Interviewer: A phenylalanine on a loop of our target, NAD kinase from Syntrophomonas wolfei, lies against both chains of the starting antibody Fv.

The target sequence is: MKIILVNNRFKENTEKKAQEIAGQLSALNVEVIIDNGLDEPYAGTVDFIMVLGGDGTMLRAARRYGQRAIPVLGVNMGTVGFLSNIEINELAEYLPLILREEYSLEARMMLEVAVFQQQSLLTRVFCLNELLLRSNSPRMLSFALEISGQKLEPYRGDGLIVSTTTGSTAYSLSAGGPIADPQLDAFIVTPVASHIINKRPLVVSPEREISLHLLEEREAIIGIDGQIKMDFGAENRVLIKRAPHPLLMVNLKAKPFFTSIDRSLQRQ

The starting heavy and light chains are: VH: EVQLVQSGAEVKKPGASVKVSCKASGYTFTDYAIHWVRQAPGQGLEWIGGISTYTGDTTYRRKFQGRVTMTADTSTSTVYMELSSLRSEDTAVYYCARDESYYDYLSGTFDYWGQGTLVTVSS VL: DVQVTQSPSSLSASVGDRVTITCRSSQSLVYSEGNTYLSWYLHKPGKAPQLLIYDVSNRFSGVPDRFSGSGSGTDFTLTISSLQPEDFATYYCLQATHFPLTFGQGTKVEIK

Folding the sequences together gives this model.
Amino acid sequence: MKIILVNNRFKENTEKKAQEIAGQLSALNVEVIIDNGLDEPYAGTVDFIMVLGGDGTMLRAARRYGQRAIPVLGVNMGTVGFLSNIEINELAEYLPLILREEYSLEARMMLEVAVFQQQSLLTRVFCLNELLLRSNSPRMLSFALEISGQKLEPYRGDGLIVSTTTGSTAYSLSAGGPIADPQLDAFIVTPVASHIINKRPLVVSPEREISLHLLEEREAIIGIDGQIKMDFGAENRVLIKRAPHPLLMVNLKAKPFFTSIDRSLQRQ
Amino acid sequence: EVQLVQSGAEVKKPGASVKVSCKASGYTFTDYAIHWVRQAPGQGLEWIGGISTYTGDTTYRRKFQGRVTMTADTSTSTVYMELSSLRSEDTAVYYCARDESYYDYLSGTFDYWGQGTLVTVSS
Amino acid sequence: DVQVTQSPSSLSASVGDRVTITCRSSQSLVYSEGNTYLSWYLHKPGKAPQLLIYDVSNRFSGVPDRFSGSGSGTDFTLTISSLQPEDFATYYCLQATHFPLTFGQGTKVEIK
């Protein structure tokens, strides 16, 4: 059995804990790869992914490994979030179940994001929470949104968020979008500081294709999960689709989404 | 308009503590981490640590571990840095700075800064 | 800790001059998905630092076109194509790929 441990480069205690866990797993004849983000993603066959950290560490794991249909377990290291399933002090209790593959999986929709320069594909990335288009200057953007070839009236403002339902509690929420049940598949399209009064958030079928491009030359940024940034100009467009595979989140311990909403949004 | 407004200058004796505040406005407070950076007289900039305003999670430079505590109050959009067991070498201007990454993922892009708070430690 | 060394430590220049400041890291600053967390700041006495360049080469909002950043891996450069009176200041690079975050020692740009 081969496991990837994903940890956070800025937390010395997560690195130390990852080494301790790797030692425990090695004593059980489990091969362990540690991924702190400094090396390329492990390309070989892997049976399980364990994320040691909060939602941000899970986002990196999802982008690196989410299209590979590998079970991913979030292990909370003391930060409160939406994507962890067990606490670090419970790991020893649940480890036998992990090794016997006695757990359920919850599928979470991901975005496939393709950025073009004119007609050429520049890059393709995957995303668990959201794509953000935003201004990179004091000036607002003028941009076009197309949904499955249907061109909406132009947008003017600071930008736009295209979110999964998992991302509905992140940037999209701060920009005025709805909280969505993460078991639903949908796009949530949320304007950021729109100067057009009646541009409301949209909930869109996951079968649609969403396209964005600027209508004037402006300095803009595409942000992916709040962690990757790319320059975006008048020569670019982005195409957003549902990713071919969902993230497969491991469920060992019931974690009620709805009873935790107020607490997770106010203080964590 | 993004603003970070810090509390006023402090004079402290060795062994005391200081608590500096940084009040944020003009943006959604929980969307951005806050870091603290200091500059001692005649020296360069030194990173102290950062706090996620989303989760409350903190990361401190090793030399400050055990002496520094950072907290965030979302109801007032204010971050606090408390430095204890002050020494004369802690005399510096202390800045808060906003980082665009608010998950537990730091980008280290300090786009907006507070005006600075002079802390003087003398006997 | 990752060492970040700026060169020169100081320089004298006239308005209109082209100024080049280098920043060298003891380790590669490339992170996940090719991200390189190297930024440049301008700092004047009695003022807060100001962000100029992030992610090696991206100008921050409102920063004039005369400022540009370049480099890769361990070697990075800030260039001011035509120095202006407001550009006399101390410049810092910051690496944020590795824990802890570390600034260069600074480069003071003085009027000739």

How does the antibody meet this site?

Designer: That residue, target Phe10, sits among heavy Leu106, light Phe99 and light Leu101. Heavy CDR3 also reaches the glycine-rich stretch around target Gly54 and Gly56. Every structure and outcome here is computed, with effects on binding read from modelled complexes rather than measured. Numbering runs sequentially along each chain, not by an antibody scheme.

Interviewer: What happens with heavy Ser52Asn/Thr59Tyr/Tyr105Trp?

Designer: The mutant ranks about level with the start, which remains the running best. In CDR2, heavy Tyr59 rests against target Phe10 and Asn13, where threonine only grazed the loop, and heavy position 52 has no stable contact either way. In CDR3, heavy Trp105 loses the tyrosine's contact with target Gln227. A gain and a loss may be cancelling.

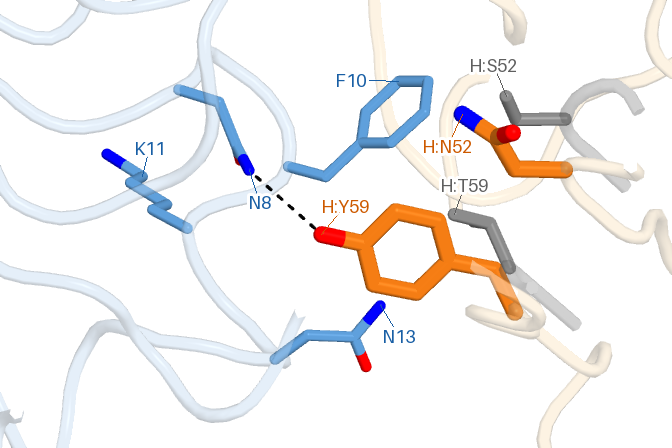
Heavy Ser52Asn/Thr59Tyr near target Asn8, Phe10, Lys11 and Asn13, with old side chains gray, new ones orange and target residues blue. The close-ups each come from a single predicted structure, whose polar contacts are dashed; the description keeps to bonds found in a majority of the models.

Interviewer: And light Ser61Leu?

Designer: Predicted affinity hardly moves, so the swap is dropped. This CDR2 serine skims target Asn136, Ser137 and Pro138, and leucine settles against the latter two. Elsewhere, heavy Glu100 loses its salt bridge to target Arg134, which may offset the added packing.

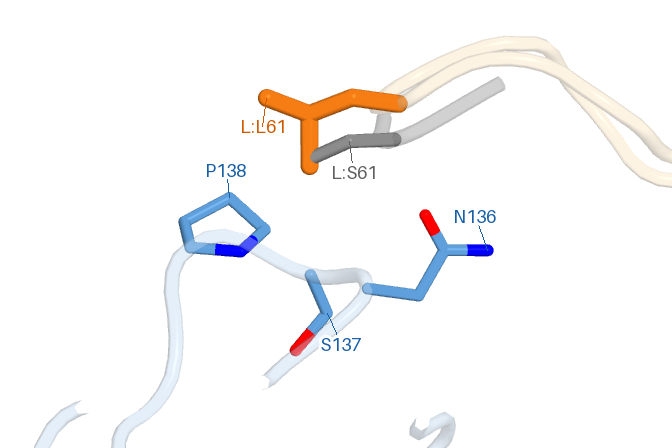
Light Ser61Leu beside target Asn136, Ser137 and Pro138.

Interviewer: What about heavy Thr59Tyr alone?

Designer: It is predicted to strengthen binding greatly, and becomes the running best. Threonine scarcely reaches target Phe10 and Lys11, whereas tyrosine lies against both. Its ring plausibly suits a surface made of a phenyl group and a lysine's hydrocarbon stem. Heavy Tyr102 also picks up contacts with target Leu59 and Asn129. This suggests that the companion swaps masked the benefit earlier.

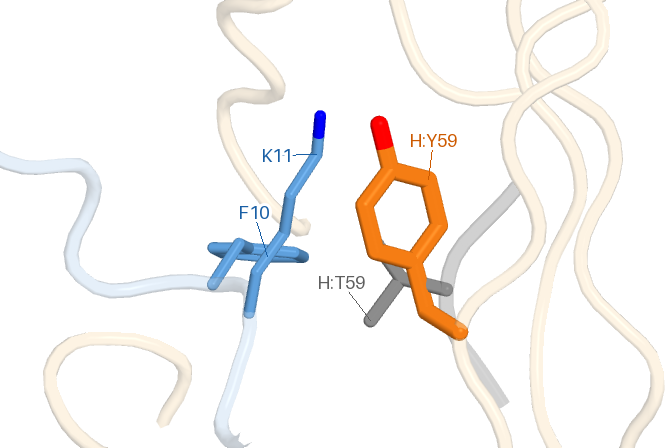
Heavy Thr59Tyr beside target Phe10 and Lys11.

Interviewer: How does heavy Asp104Gln with light Ser32Asp fare?

Designer: Predicted affinity decreases sharply, and neither swap is kept. Heavy Asp104 hydrogen-bonds to target Asn8 and Thr57 and to the backbone of Gly54, Gly56 and Thr57, while glutamine finds no lasting contact. Such glycine-rich turns often cradle an anion, so a longer, neutral side chain is the likelier culprit. In CDR1, light Asp32 keeps serine's backbone bond to target Gly37 and forms salt bridges with Arg60 and Arg64. That looks favorable, but its own effect cannot be separated.

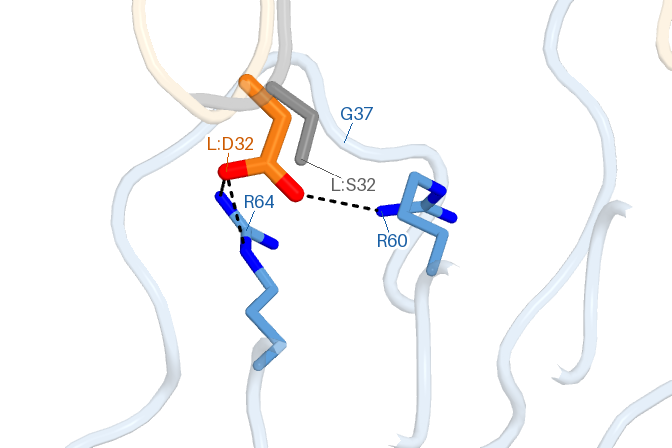
Light Ser32Asp among target Gly37, Arg60 and Arg64.

Interviewer: What does heavy Ser52Asn/Leu106Trp do?

Designer: It leaves the ranking essentially unchanged, and the running best stands. Heavy Trp106 covers target Phe10 as leucine does, but loses the backbone hydrogen bond to target Arg9. Heavy Asn52 again has no steady partner. The larger ring brings no evident advantage.

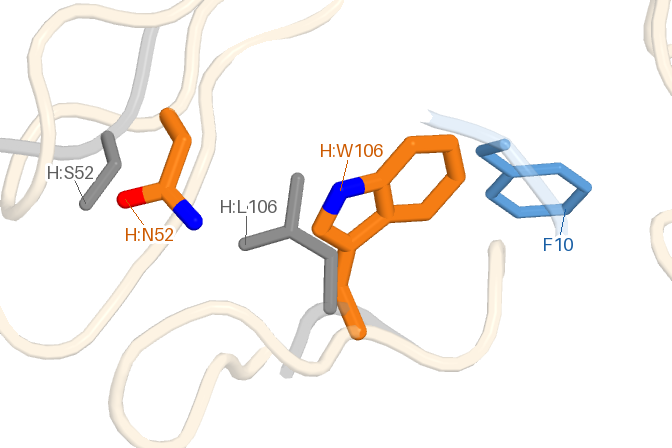
Heavy Ser52Asn/Leu106Trp with target Phe10.

Interviewer: Suppose heavy Ser52Asn comes with light Asn35Lys?

Designer: Predicted binding is much the same, so both are set aside. Light Asn35, in CDR1, hydrogen-bonds to the backbone of target Gln227, a residue lysine merely brushes. Heavy Asn52 remains unengaged. The lost bond seems dispensable, or is offset by new ones such as light Tyr37 to target Arg9.

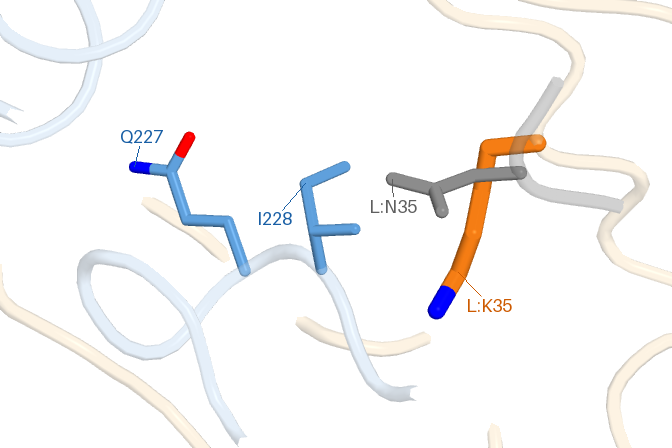
Light Asn35Lys near target Gln227 and Ile228.

Interviewer: And heavy Ser52Asn/Thr55Asp/Gly56Ser?

Designer: This CDR2 mutant ranks alongside the running best and is not adopted. Heavy Asp55 still leans on target Thr79, without threonine's backbone hydrogen bond. Heavy Ser56 just reaches target Arg267, where glycine had no contact, and heavy Asn52 adds none. The swaps appear tolerated without supplying a new anchor.

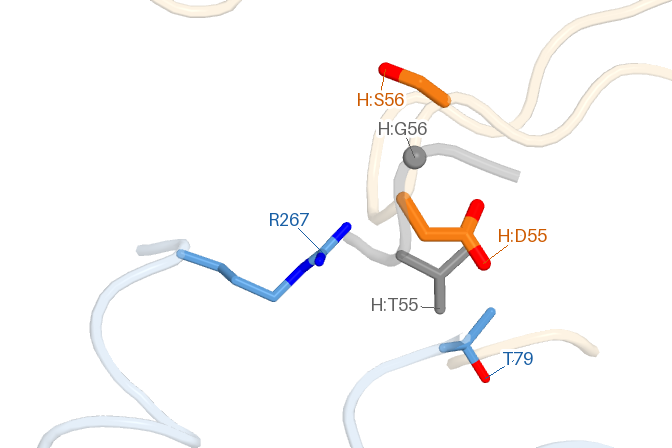
Heavy Thr55Asp/Gly56Ser near target Thr79 and Arg267.

Interviewer: What comes of heavy Thr30Asp/Ser52Asn?

Designer: It ranks slightly higher, and both swaps enter the running best. The contacts do not explain why. Heavy Thr30, in CDR1, hydrogen-bonds to the backbone of target Arg267, whereas aspartate only grazes that residue, and heavy Asn52 holds nothing. Attraction between aspartate and arginine is possible, but neither swap can take the credit alone.

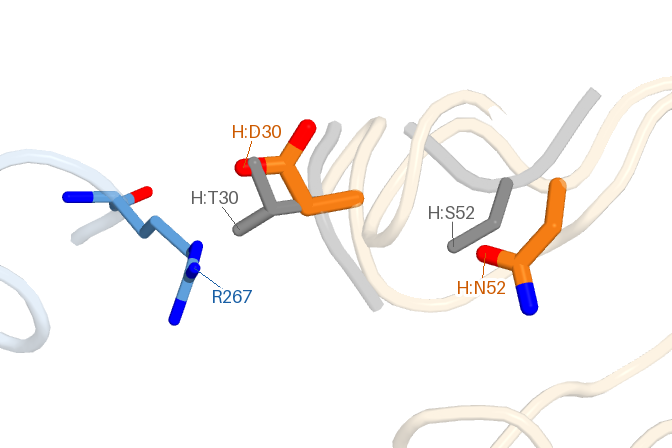
Heavy Thr30Asp/Ser52Asn with target Arg267.

Interviewer: How about heavy Tyr103Phe/Gly108Ala with light Asn35Ser/Asn58Arg/Phe60Leu?

Designer: Predicted affinity increases slightly, and all five carry forward. In light CDR2, Arg58 lies along target Ile221 and Lys229 and forms a salt bridge with Asp231, which asparagine hardly reached. In heavy CDR3, Ala108 brings a methyl group against target Phe10, which glycine only skimmed, and Phe103 keeps tyrosine's packing against target Asp55 and Ala170. Light Ser35 gives up the bond to target Gln227, while light position 60 stays out of contact. The arginine and alanine are plausible contributors, though neither is isolated.

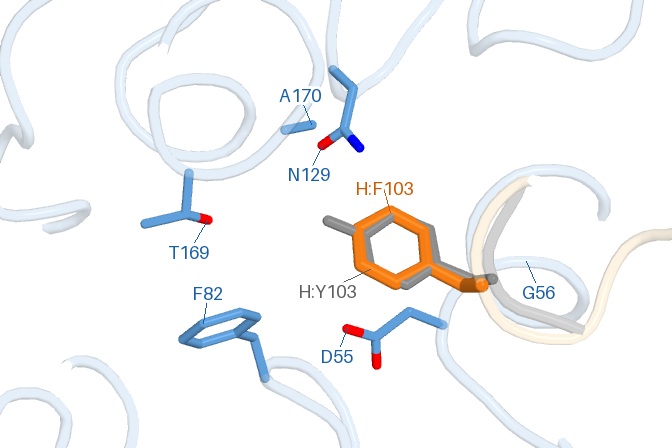
Heavy Tyr103Phe among target Asp55, Gly56, Phe82, Asn129, Thr169 and Ala170.

Interviewer: What follows from heavy Leu106Met/Ala108Gly?

Designer: No clear change in affinity is predicted, and the running best holds. Methionine preserves leucine's backbone bond to target Arg9 and its packing against Phe10, while glycine loosens the contact with that ring. The alanine's methyl therefore seems to matter little, unless methionine compensates.

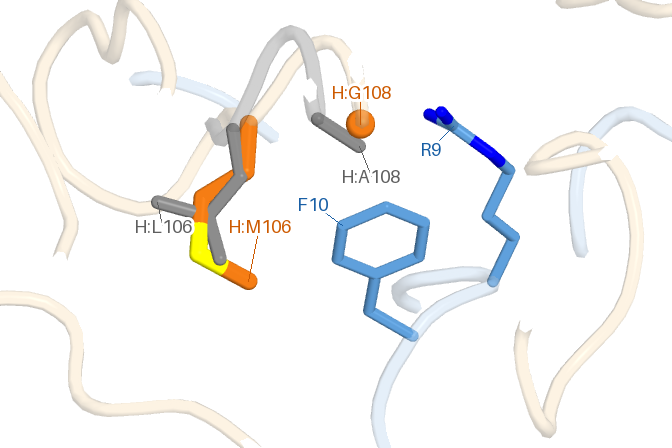
Heavy Leu106Met/Ala108Gly beside target Arg9 and Phe10.

Interviewer: And heavy Tyr59Phe/Ala108Gly?

Designer: That pair is predicted to weaken binding greatly and is discarded. Heavy Phe59 retains only a faint touch on target Phe10 and Lys11, heavy Gly108 eases off Phe10, and heavy Asp57 loses its salt bridge to Lys11. Since glycine is tolerated in the previous mutant, suspicion falls on the missing hydroxyl. It may help position the ring, although it shows no hydrogen bond to the target.

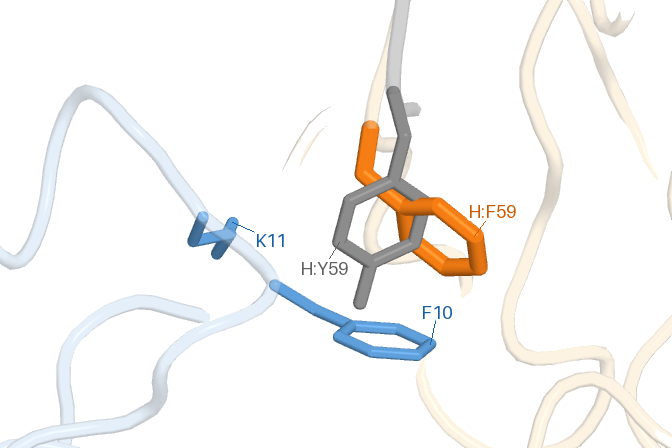
Heavy Tyr59Phe beside target Phe10 and Lys11.

Interviewer: Where does heavy Glu100Gln/Ala108Gly land?

Designer: It ranks lower and is not kept. Heavy Glu100, in CDR3, only brushes target Tyr171, and glutamine loses even that, while heavy Gly108 leaves target Phe10. These small changes explain little. In other models the glutamate pairs with target Arg134 or Lys229, so its charge may be useful.

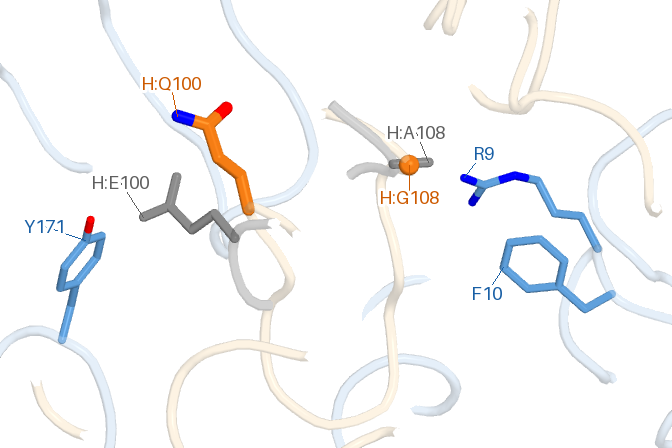
Heavy Glu100Gln/Ala108Gly with target Arg9, Phe10 and Tyr171.

Interviewer: What about heavy Ala108Gly with light Asp55Thr?

Designer: Predicted affinity decreases steeply, leaving the running best in place. Light Asp55, in CDR2, has just a glancing contact with target Lys229. Threonine has none, and heavy Gly108 no longer meets target Phe10. Heavy Tyr102 and Phe103 both lose their packing against target Ala170, so the aspartate may support the shape of heavy CDR3, though that is an inference from a paired swap.

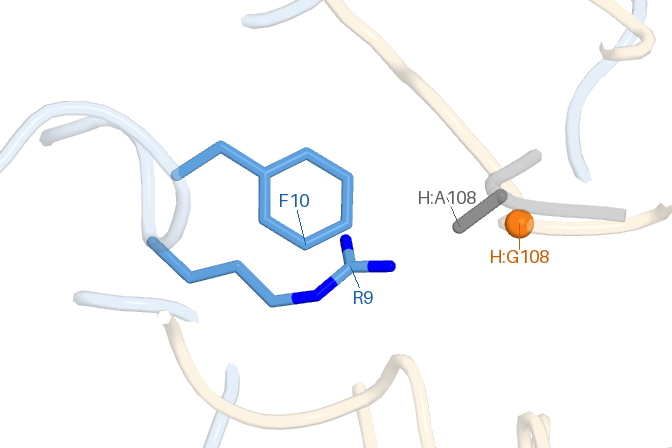
Heavy Ala108Gly near target Arg9 and Phe10.

Interviewer: And heavy Ala108Gly with light Ser61Thr?

Designer: The ranking barely shifts, and neither is retained. Light Thr61 turns serine's loose approach into a hydrogen bond to the backbone of target Asn136 and packing against Ser137 and Pro138. Heavy Gly108 loses target Phe10. As with leucine, closer contact at light position 61 brings no net predicted gain.

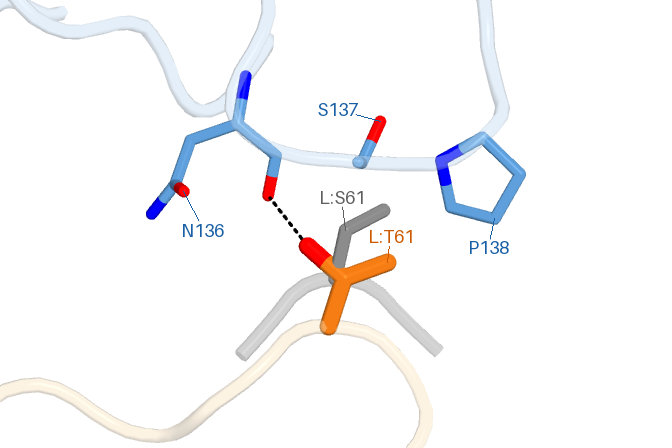
Light Ser61Thr beside target Asn136, Ser137 and Pro138.

Interviewer: Which design is best overall?

Designer: The one carrying heavy Thr30Asp/Ser52Asn/Thr59Tyr/Tyr103Phe/Gly108Ala and light Asn35Ser/Asn58Arg/Phe60Leu. It ranks far higher than the start, with a confidently modelled interface in which heavy Asp30 does form a salt bridge with target Arg267.

Its sequence is: VH: EVQLVQSGAEVKKPGASVKVSCKASGYTFDDYAIHWVRQAPGQGLEWIGGINTYTGDTYYRRKFQGRVTMTADTSTSTVYMELSSLRSEDTAVYYCARDESYFDYLSATFDYWGQGTLVTVSS VL: DVQVTQSPSSLSASVGDRVTITCRSSQSLVYSEGSTYLSWYLHKPGKAPQLLIYDVSRRLSGVPDRFSGSGSGTDFTLTISSLQPEDFATYYCLQATHFPLTFGQGTKVEIK

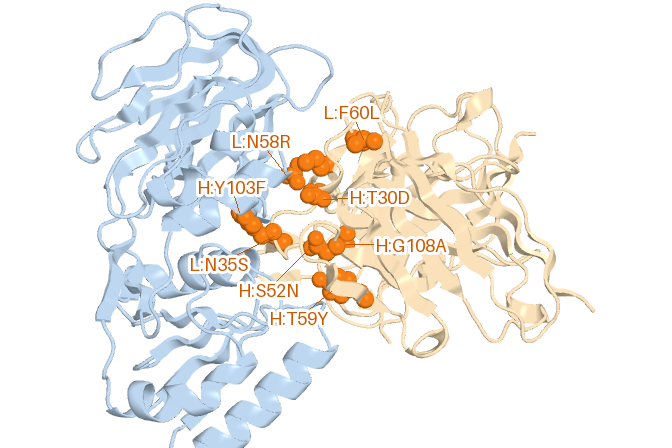
The whole final complex, with the target pale blue, the antibody pale orange and side chains that differ from the start as orange spheres.

Interviewer: So what does this target want from a binder?

Designer: The predictions favor tyrosine at heavy 59, against target Phe10 and Lys11, the only swap shown to help by itself. They favor hydrophobic neighbors around that phenylalanine, with some latitude at heavy 106, and a short carboxylate at heavy 104 for the target's glycine-rich turn. The best model also keeps aromatic rings at heavy 102 and 103 against target Ala170, and matches charges, with heavy Asp30 facing target Arg267 and light Arg58 facing target Asp231. Those charge pairs come only from small, shared gains.

The swaps to avoid are heavy Asp104Gln, heavy Tyr59Phe, light Asp55Thr and, less severely, heavy Glu100Gln, although each appears only with another swap. The last two suggest caution in removing an acid even when it scarcely meets the target. Extra bulk at heavy 106 or light 61 offers no predicted advantage.